The target is the PknH-like extracellular domain-containing protein from an unclassified Frigoribacterium.

Target sequence: MSIPTDCTDIVDAATYAATMGDAPLNDPAYFGRPMGAVTPTAPPADADLRDVVAAGDRLRCGWADVRADITGLFANVGTVDAETAAAYPAWLAEKREPTSVFWLDGVVYDCSEAYGGTLCQYVTTDPMYGVDMADTVLVRDDVVVTVTQRNVPTDDLMGSIVTRLWG

Starting minibinder: MLSYKEVKEKLREVARELGKPSRGTVFQIVWVYFTGSAMTNEEAKMAKEIAEELAEEFEKENQ

Structure prediction before any mutation:
């Protein structure tokens, strides 16, 4: 298992061309935190599991153009301790607000075994823009992969990422 | 760490650079700023409040 340091290596070239295309990657003018290769930090003292996972990020990728119509793809890869890896899928499967879309309530992740780990996903329609979106999380070993998609194809992007990481 | 007020002012400036932004554009700008992985619950609450307030400000200006 190897986590890339360049977001353009997170999937194979054909998948990148078909899915990300020419979308701007990690434009520093628009993100409120460091993107790309990052060093894990200590989670806040009262962190829930979502915060703990985010603190473990090692690669953060955002393909989004604030000038374009409502479209964005985010992919993050990080590491967590064994306790967090064991607990996170059940935590996601409880009803919670999705963290990738702050105006959407009441989603429930559906978890199953896939890609050599536990895959948790919801698929819904963005109530503001009327476009399809998905939030997909893989927990495999000590690795958490999080993919957020709005108005982009949701077909098998996680499978392409898994191939790059575990290969 | 930027405060609520500092983040809101920064995102207002981004929105103004894009012209007279619609509500959807304001929400997109805020969503891009706070996301990159899962937002915390506190970040999501802040994001929603900032987006709603900025959208209202620009809606008044566009009338």
């Amino acid at each position: 298992m190897s986590i890339p340091t360049d977001c353009t290596d997170i999937v194979d070239a054909a998948t990148y061309a078909a899915t990300m295309g020419d979308a701007p990657l990690n434009d520093p003018a628009y993100f409120g935190r460091p993107m790309g290769a990052v060093t894990p930090t200590a989670p806040p003292a009262d962190a829930d599991l979502r915060d703990v996972v985010a603190a473990g990020d090692r690669l953060r990728c955002g393909w989004a153009d604030v000038r374009a119509d409502i479209t964005g793809l985010f992919a993050n890869v990080g590491t967590v301790d064994a306790e967090t890896a064991a607990a996170y899928p059940a935590w996601l499967a409880e009803k919670r607000e999705p963290t990738s879309v702050f105006w959407l309530d009441g989603v429930v992740y559906d978890c199953s075994e896939a890609y050599g780990g536990t895959l948790c996903q919801y698929v819904t329609t963005d109530p503001m823009y009327g476009v399809d979106m998905a939030d997909t999380v893989l927990v495999r070993d000590d690795v958490v992969v999080t993919v957020t998609q709005r108005n982009v194809p949701t077909d098998d992007l996680m499978g392409s990422i898994v191939t790059r990481l575990w290969g | 760490m930027l405060s609520y007020k500092e983040v809101k002012e920064k995102l207002r400036e981004v929105a103004r650079e894009l012209g007279k932004p619609s509500r959807g554009t304001v929400f997109q700008i805020v969503w891009v700023y706070f996301t990159g992985s899962a937002m915390t619950n506190e970040e999501a609450k802040m994001a929603k409040e900032i987006a709603e307030e900025l959208a209202e400000e620009f809606e008044k200006e566009n009338q």

All structures here are computer models, and every effect on binding is predicted from them rather than measured.

## Positions 18 and 47

Q: What does L18M + A47V, in the binder's first and third helices, do?

A: It underperforms in silico, so the starting design remains the baseline. L18 rests against target V66 and R67, while methionine keeps only R67. V47 meets target F102 just as alanine does. Binder Q28 and W31 also lose hydrogen bonds, and either change could be responsible.

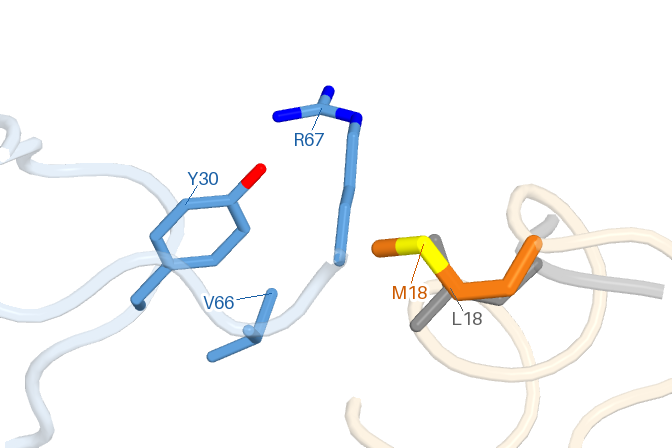
L18M beside target Y30, V66 and R67, with the old side chain gray, the new one orange and target residues blue. Throughout, dashed lines are the polar contacts of just the one model drawn; the text follows the consensus of the predictions, so the two can differ.

## Two aromatic rings

Q: How does L18Y + V30F, in helices 1 and 2, fare?

A: It is much less likely to bind, by the model, and has no reliable placement. In the baseline, L18 touches target V66 and R67, and V30 touches target F102. One or both rings may be too bulky for those spaces.

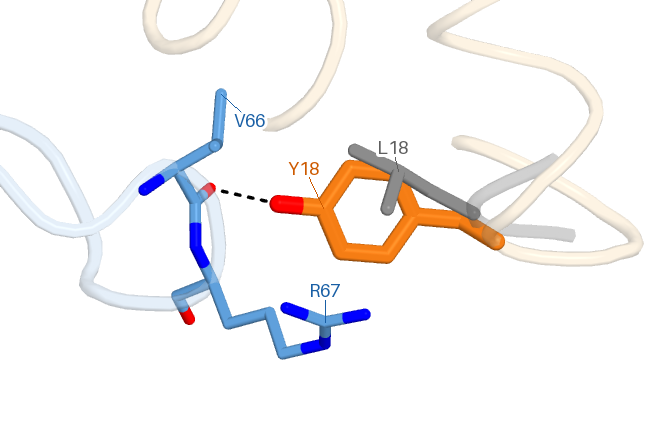
L18Y with target V66 and R67.

## Replacing two alanines

Q: What about A38L + A44S, in the loop after helix 2 and in helix 3?

A: The modelled interface improves, and this becomes the baseline. A38 only grazes target R33 and A54, whereas leucine settles against both and reaches R60 and N76. S44 trades a faint touch on target F102 for contact with P98. Leucine plausibly fills unused space, though neither change is tested alone.

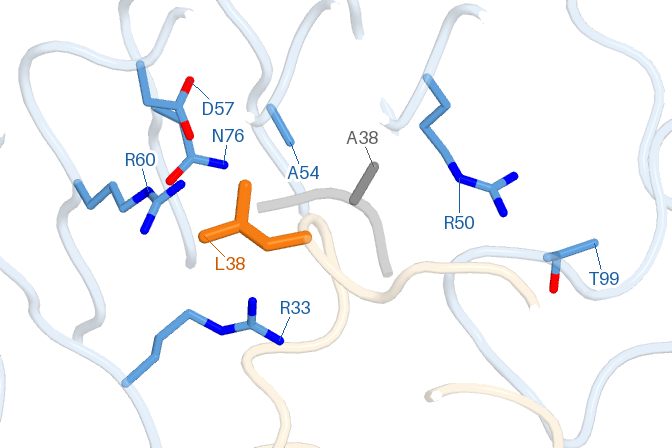
A38L among target R33, A54, R60 and N76.

## Helix 2, the loop and helix 3

Q: What follows from F27L + Q28R + L38K + A47V?

A: The predicted effect is strongly negative, with no dependable bound structure. Baseline Q28 hydrogen-bonds to target R150 and the T71 backbone, and L38 lies against target R33 and R60. New positive charges near those arginines may be repelled, although the other two changes could contribute.

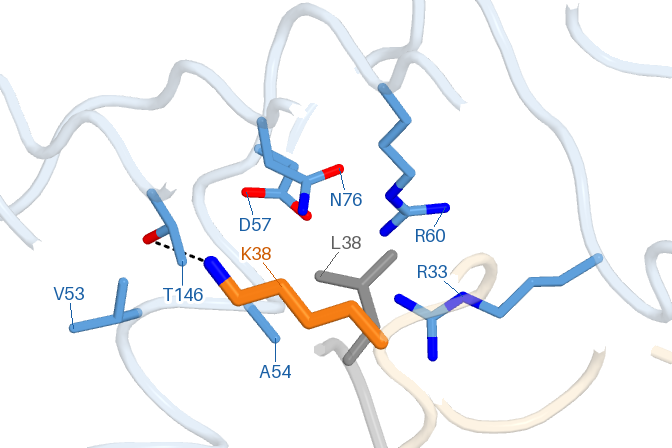
L38K near target R33, A54, R60 and N76.

## Proline and arginine

Q: How does helix 3 take E43P + A47R?

A: The variant is predicted to bind far worse, and its position on the target is uncertain. E43P removes the acid that forms a salt bridge with target R33, and proline may distort the helix. A47R puts a long, charged chain where a methyl group meets target F102.

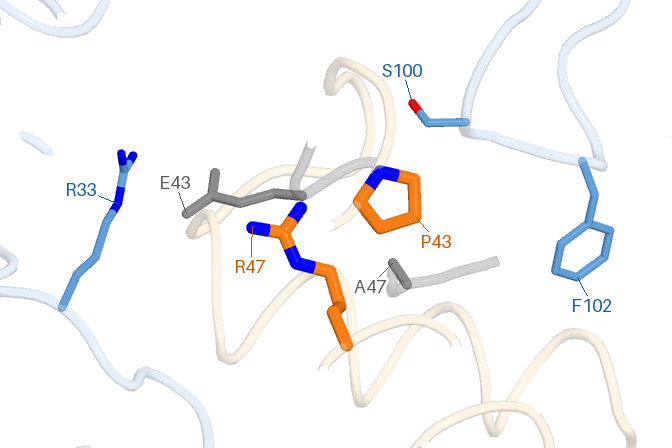
E43P + A47R with target R33, S100 and F102.

## Positions 39 and 48

Q: What happens with M39N + K48L, in the loop and helix 3?

A: Predicted binding is about the same, so the baseline stays. Both positions let go of target F102: N39 skims target R50 and W103, and L48 leans on target S100. The binder shifts, and gains such as a hydrogen bond from its R23 to target Y129 may offset the losses.

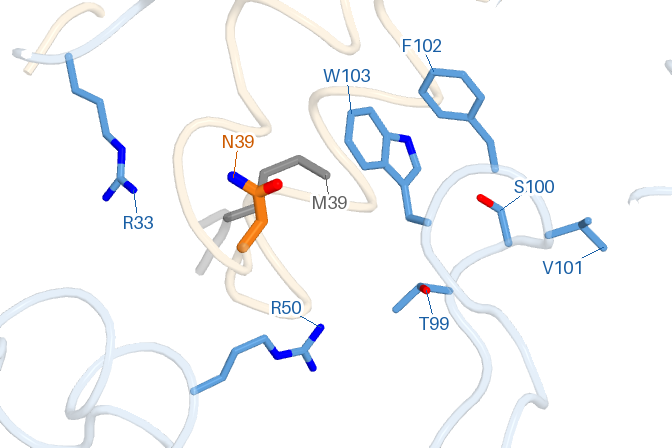
M39N near target R50, F102 and W103.

## In and around the loop

Q: Where does Y33I + F34L + L38Q + S44T lead?

A: It underperforms badly in silico, without a trustworthy docking arrangement. Baseline Y33 lies against target F31 and G32, and the F34 backbone bonds to target R33. Removing both rings while making position 38 polar may undermine this stretch, but the effects cannot be separated.

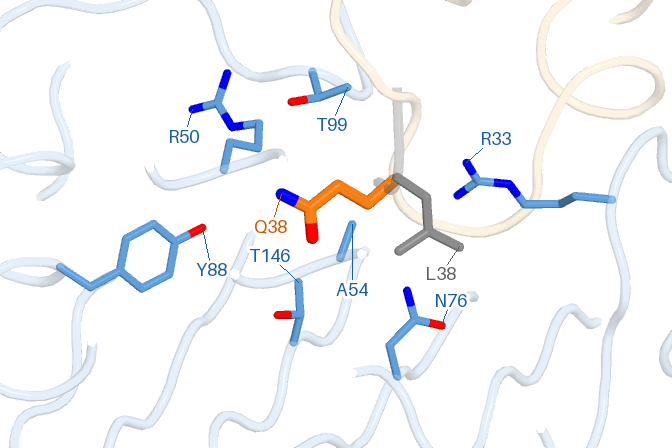
L38Q with target R33, A54 and N76.

## Methionines and charges

Q: What is the effect of Y33M + F34M + N41E + E43R, across helices 2 and 3?

A: By the model, binding becomes far less likely, and no convincing complex emerges. The binder gives up the Y33 ring beside target F31, while E43R turns a salt bridge with target R33 into a potential repulsion. Either could contribute.

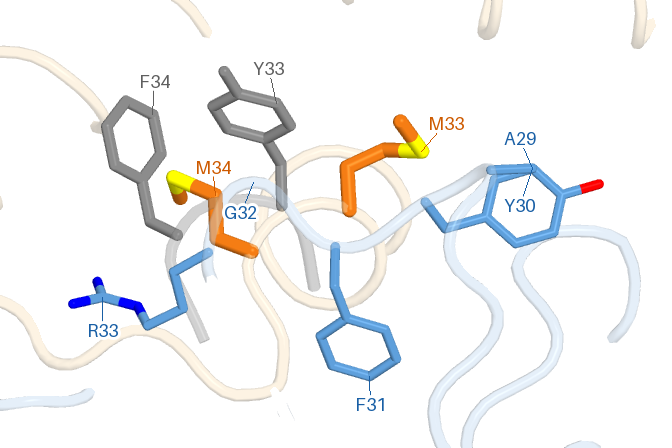
Y33M + F34M, laid onto the earlier design's pose, beside target Y30, F31, G32 and R33.

## Serine at 41

Q: What does N41S, at the start of helix 3, do alone?

A: It outperforms the baseline in silico and is carried forward. Asparagine touches target P98, while serine hydrogen-bonds to target D51 through both backbone and side chain. A small hydroxyl group is a natural partner for a carboxylate and may anchor this end of the helix. Nearby, binder L38 exchanges its packing against target R33 and R60 for V53 and T99, and gains a backbone hydrogen bond to R33.

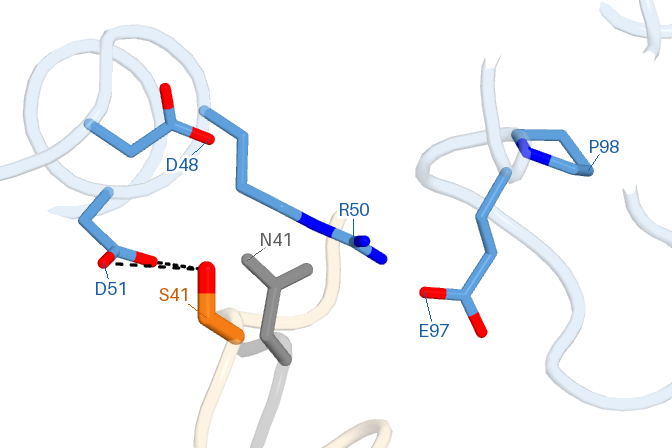
N41S with target D48, D51 and P98.

## Arginine at 24

Q: How does G24R, in helix 2, compare?

A: The predicted effect is negative. Glycine hardly reaches the target, whereas arginine forms a salt bridge with target D69 and lies against Y129. However, binder T25 loses its backbone bond to target Y129, W31 loses target V101, and S37 loses target F74. These losses may outweigh the new charge pair.

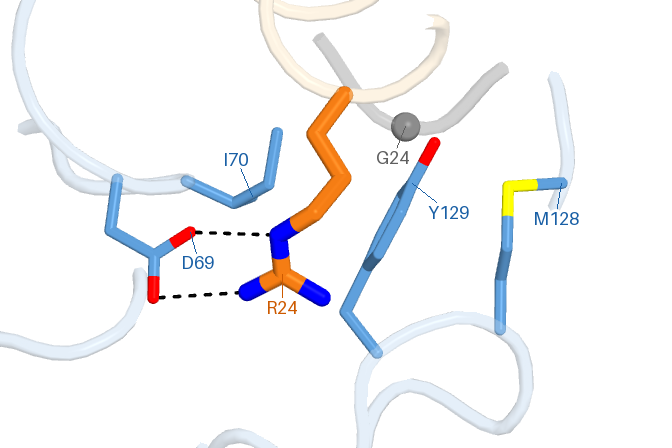
G24R beside target D69, I70, M128 and Y129.

## Four polar replacements

Q: What comes of F27Y + V32N + T40S + K48R?

A: The modelled interface deteriorates sharply. In helix 2, V32 nestles among target Y30, F31, A64 and V66, but asparagine retains only A64. Y27 keeps the same partners, S40 stays peripheral, and R48 still meets target F102, adding a bond to its backbone but losing the salt bridge to target E97. A polar amide in a greasy patch is a likely culprit, though it is not isolated here.

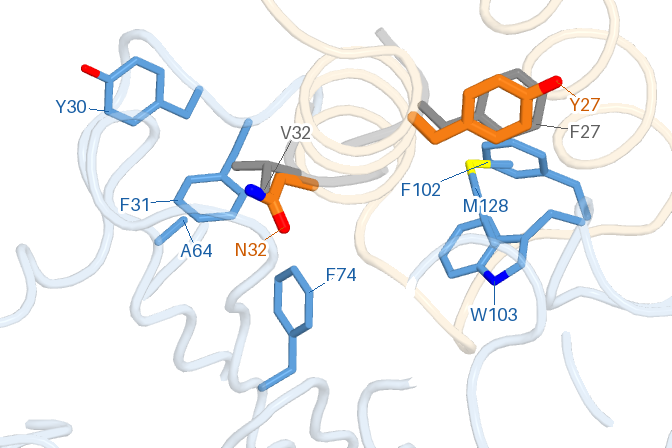
V32N + F27Y with target Y30, F31, A64, F102 and W103.

## Across helices 1 and 2

Q: How does Y4K + L18I + G24R + F27M turn out?

A: It is predicted to bind better and becomes the baseline. Position 4 has no steady target contact either way, and I18 keeps target R67. R24 pairs with target D69, touches I70 and Y129, and bonds to the Y129 backbone. M27 holds target F102 and W103 while swapping M128 for Y129. Binder Q28 gains target D65, V66 and A68 but loses its bond to R150.

Since G24R alone underperforms, its company evidently matters. Perhaps flexible methionine lets the arginine settle more comfortably.

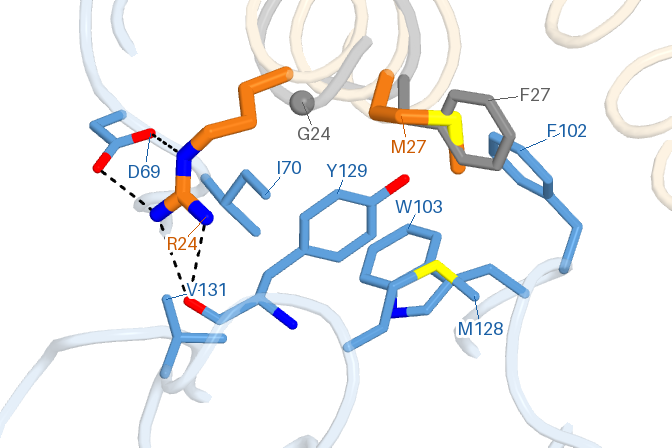
F27M + G24R among target D69, I70, F102, W103 and Y129.

## Positions 27, 34, 39 and 48

Q: What does the model make of M27Q + F34W + M39Y + K48L?

A: The variant is far less likely to bind, by the model, which cannot place it reliably. Baseline M39 fits along target S100, V101 and F102, where tyrosine may be too bulky. M27Q also brings an amide to the target's aromatic patch, and K48L removes a salt bridge to target E97.

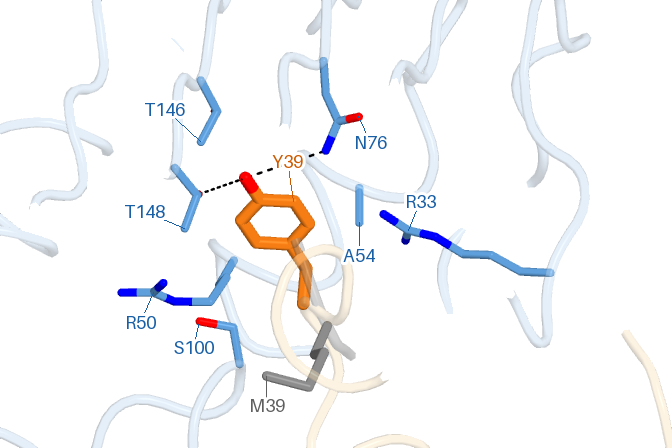
M39Y near target R33, R50, N76 and S100.

## Phenylalanine at 32

Q: How does helix 2 respond to V32F?

A: The modelled interface deteriorates. Phenylalanine keeps target A64 and V66 and reaches D65 and F74, but leaves target Y30 and F31. Binder I18 also loses target R67. Being hydrophobic seems insufficient here, and valine's compact shape probably matters too.

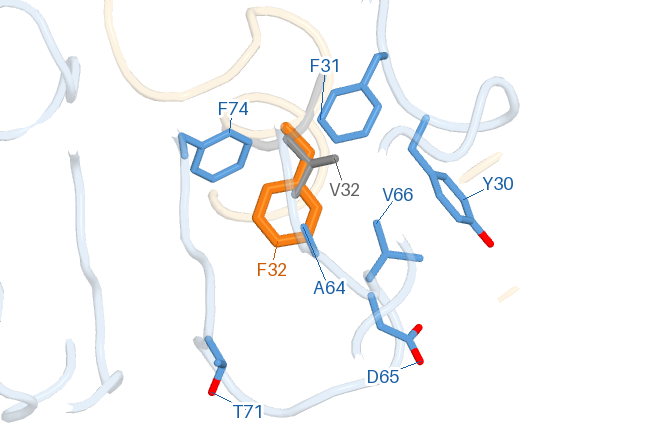
V32F among target Y30, F31, A64, V66 and F74.

## Positions 31 and 40

Q: What about W31F + T40D, in helix 2 and the loop?

A: This pair is predicted to bind worse. W31 spans target T71, G72, F74, F102, W103 and R150 and hydrogen-bonds to the S100 backbone. Phenylalanine, smaller and lacking the ring NH, keeps just F74, F102 and R150. Position 40 makes only glancing contacts either way, so losing tryptophan is the likelier cause.

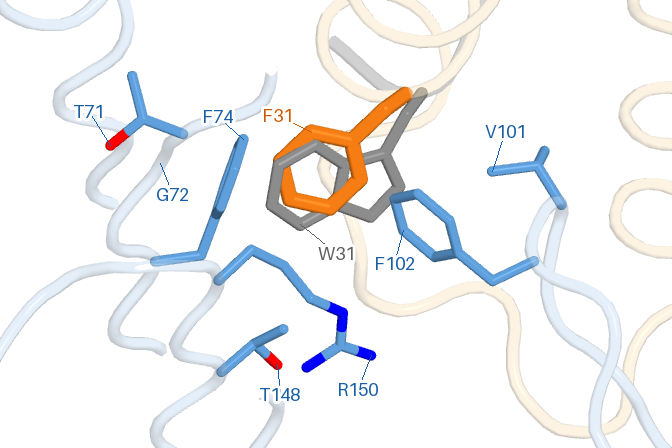
W31F with target G72, F74, F102 and R150.

## Tryptophan at 41

Q: What does S41W do to predicted binding?

A: The predicted effect is negative. Tryptophan leans on target E97 and P98, giving up serine's hydrogen bonds to target D51. In the adjoining loop, binder S37 and L38 both lose contact with target T99. The extra surface apparently cannot replace a well-placed polar anchor.

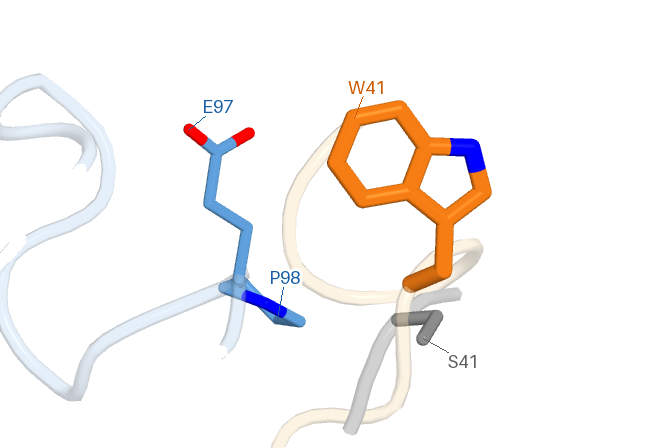
S41W beside target E97 and P98, with the old binder laid onto the new pose.

## Methionine at 33

Q: How does Y33M, late in helix 2, perform by itself?

A: It underperforms by a wide margin in silico. Methionine still touches target F31 and G32 and adds Y30, but the backbone hydrogen bond with G32 disappears, and binder V32 loses target Y30. The ring may hold this segment in register, though these modest differences do not fully explain so large a drop.

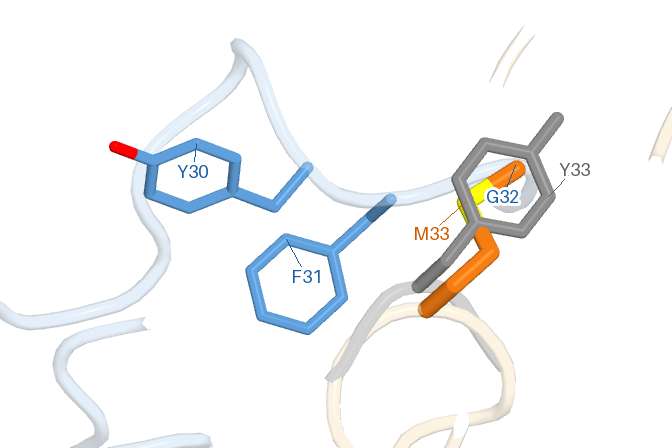
Y33M against target Y30, F31 and G32.

## Four nonpolar replacements

Q: What results from I18G + R24V + I29L + G36A?

A: Binding is less likely, by the model. G18 nearly loses target R67, and V24 stays beside target D69 but cannot form a salt bridge. In the loop, A36 lacks glycine's backbone bond to target T148. L29 makes firmer contact with target V66, seemingly too little to compensate.

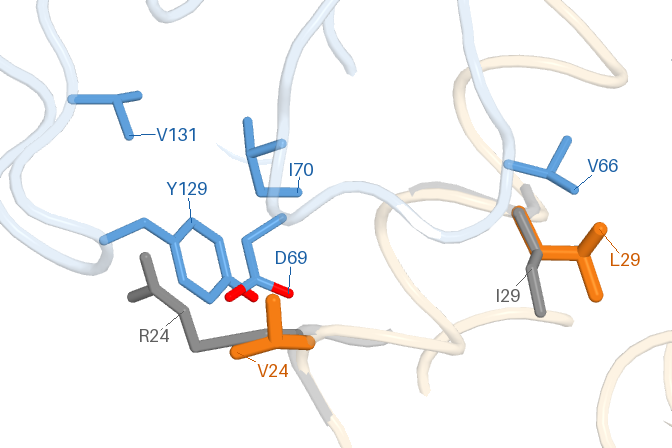
R24V + I29L with target V66, D69 and Y129.

## Positions 23, 28, 35 and 43

Q: How does R23F + Q28K + T35L + E43N fare?

A: It is predicted to bind much worse. The binder shifts, and K28 bonds to the backbone of target V66 and A68 in place of glutamine's D65, I70 and T71. L35 moves from target F31, R33 and M35 to F74 and T148, F23 meets target M128, and N43 loses the salt bridge to target R33. The cost may be shared among several changes.

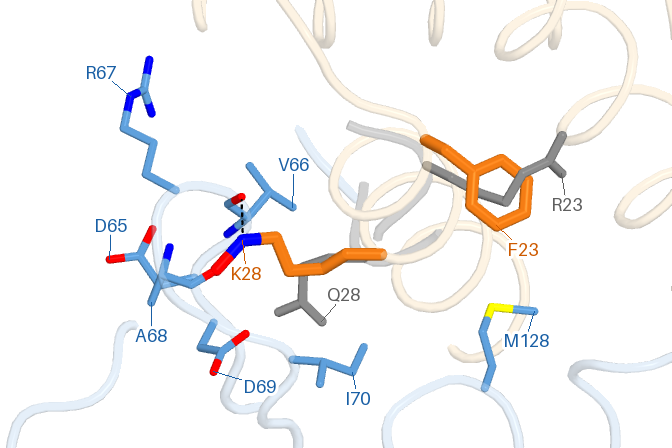
Q28K + R23F near target V66, A68, I70 and M128.

## What the predictions favor

The best design carries A38L + A44S, then N41S, then Y4K + L18I + G24R + F27M. It is predicted to bind far better than the start, with a confidently modelled interface.

Final sequence: MLSKKEVKEKLREVAREIGKPSRRTVMQIVWVYFTGSLMTSEESKMAKEIAEELAEEFEKENQ

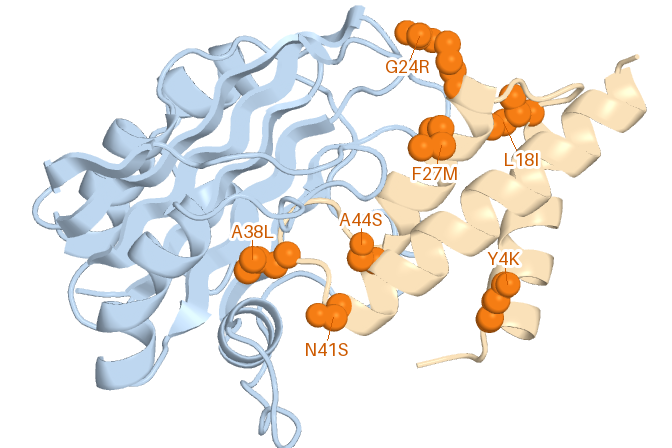
The final complex, with the target pale blue, the binder pale orange and side chains that differ from the start as orange spheres.

Binder helix 2 carries the core of the interface. The predictions favor tryptophan at 31 between target F74, F102 and R150, compact hydrophobic valine at 32, and tyrosine at 33 against target F31 and G32. Glutamine at 28 supplies hydrogen bonds to the target backbone. Arginine at 24 pairs with target D69, but is favored only in the combination that includes methionine at 27.

In the binder's loop and helix 3, the predictions favor a small hydrogen-bonding serine at 41 facing target D51. Evidence from combined changes also supports leucine at 38, an acid at 43 opposite target R33, and small side chains at 30 and 47 against target F102.

The clearest things to avoid, by the model, are methionine at 33 and bulky rings at 32 or 41. Less certainly, it disfavors a smaller ring at 31, a polar residue at 32, and positive charge at 28, 38, 43 or 47.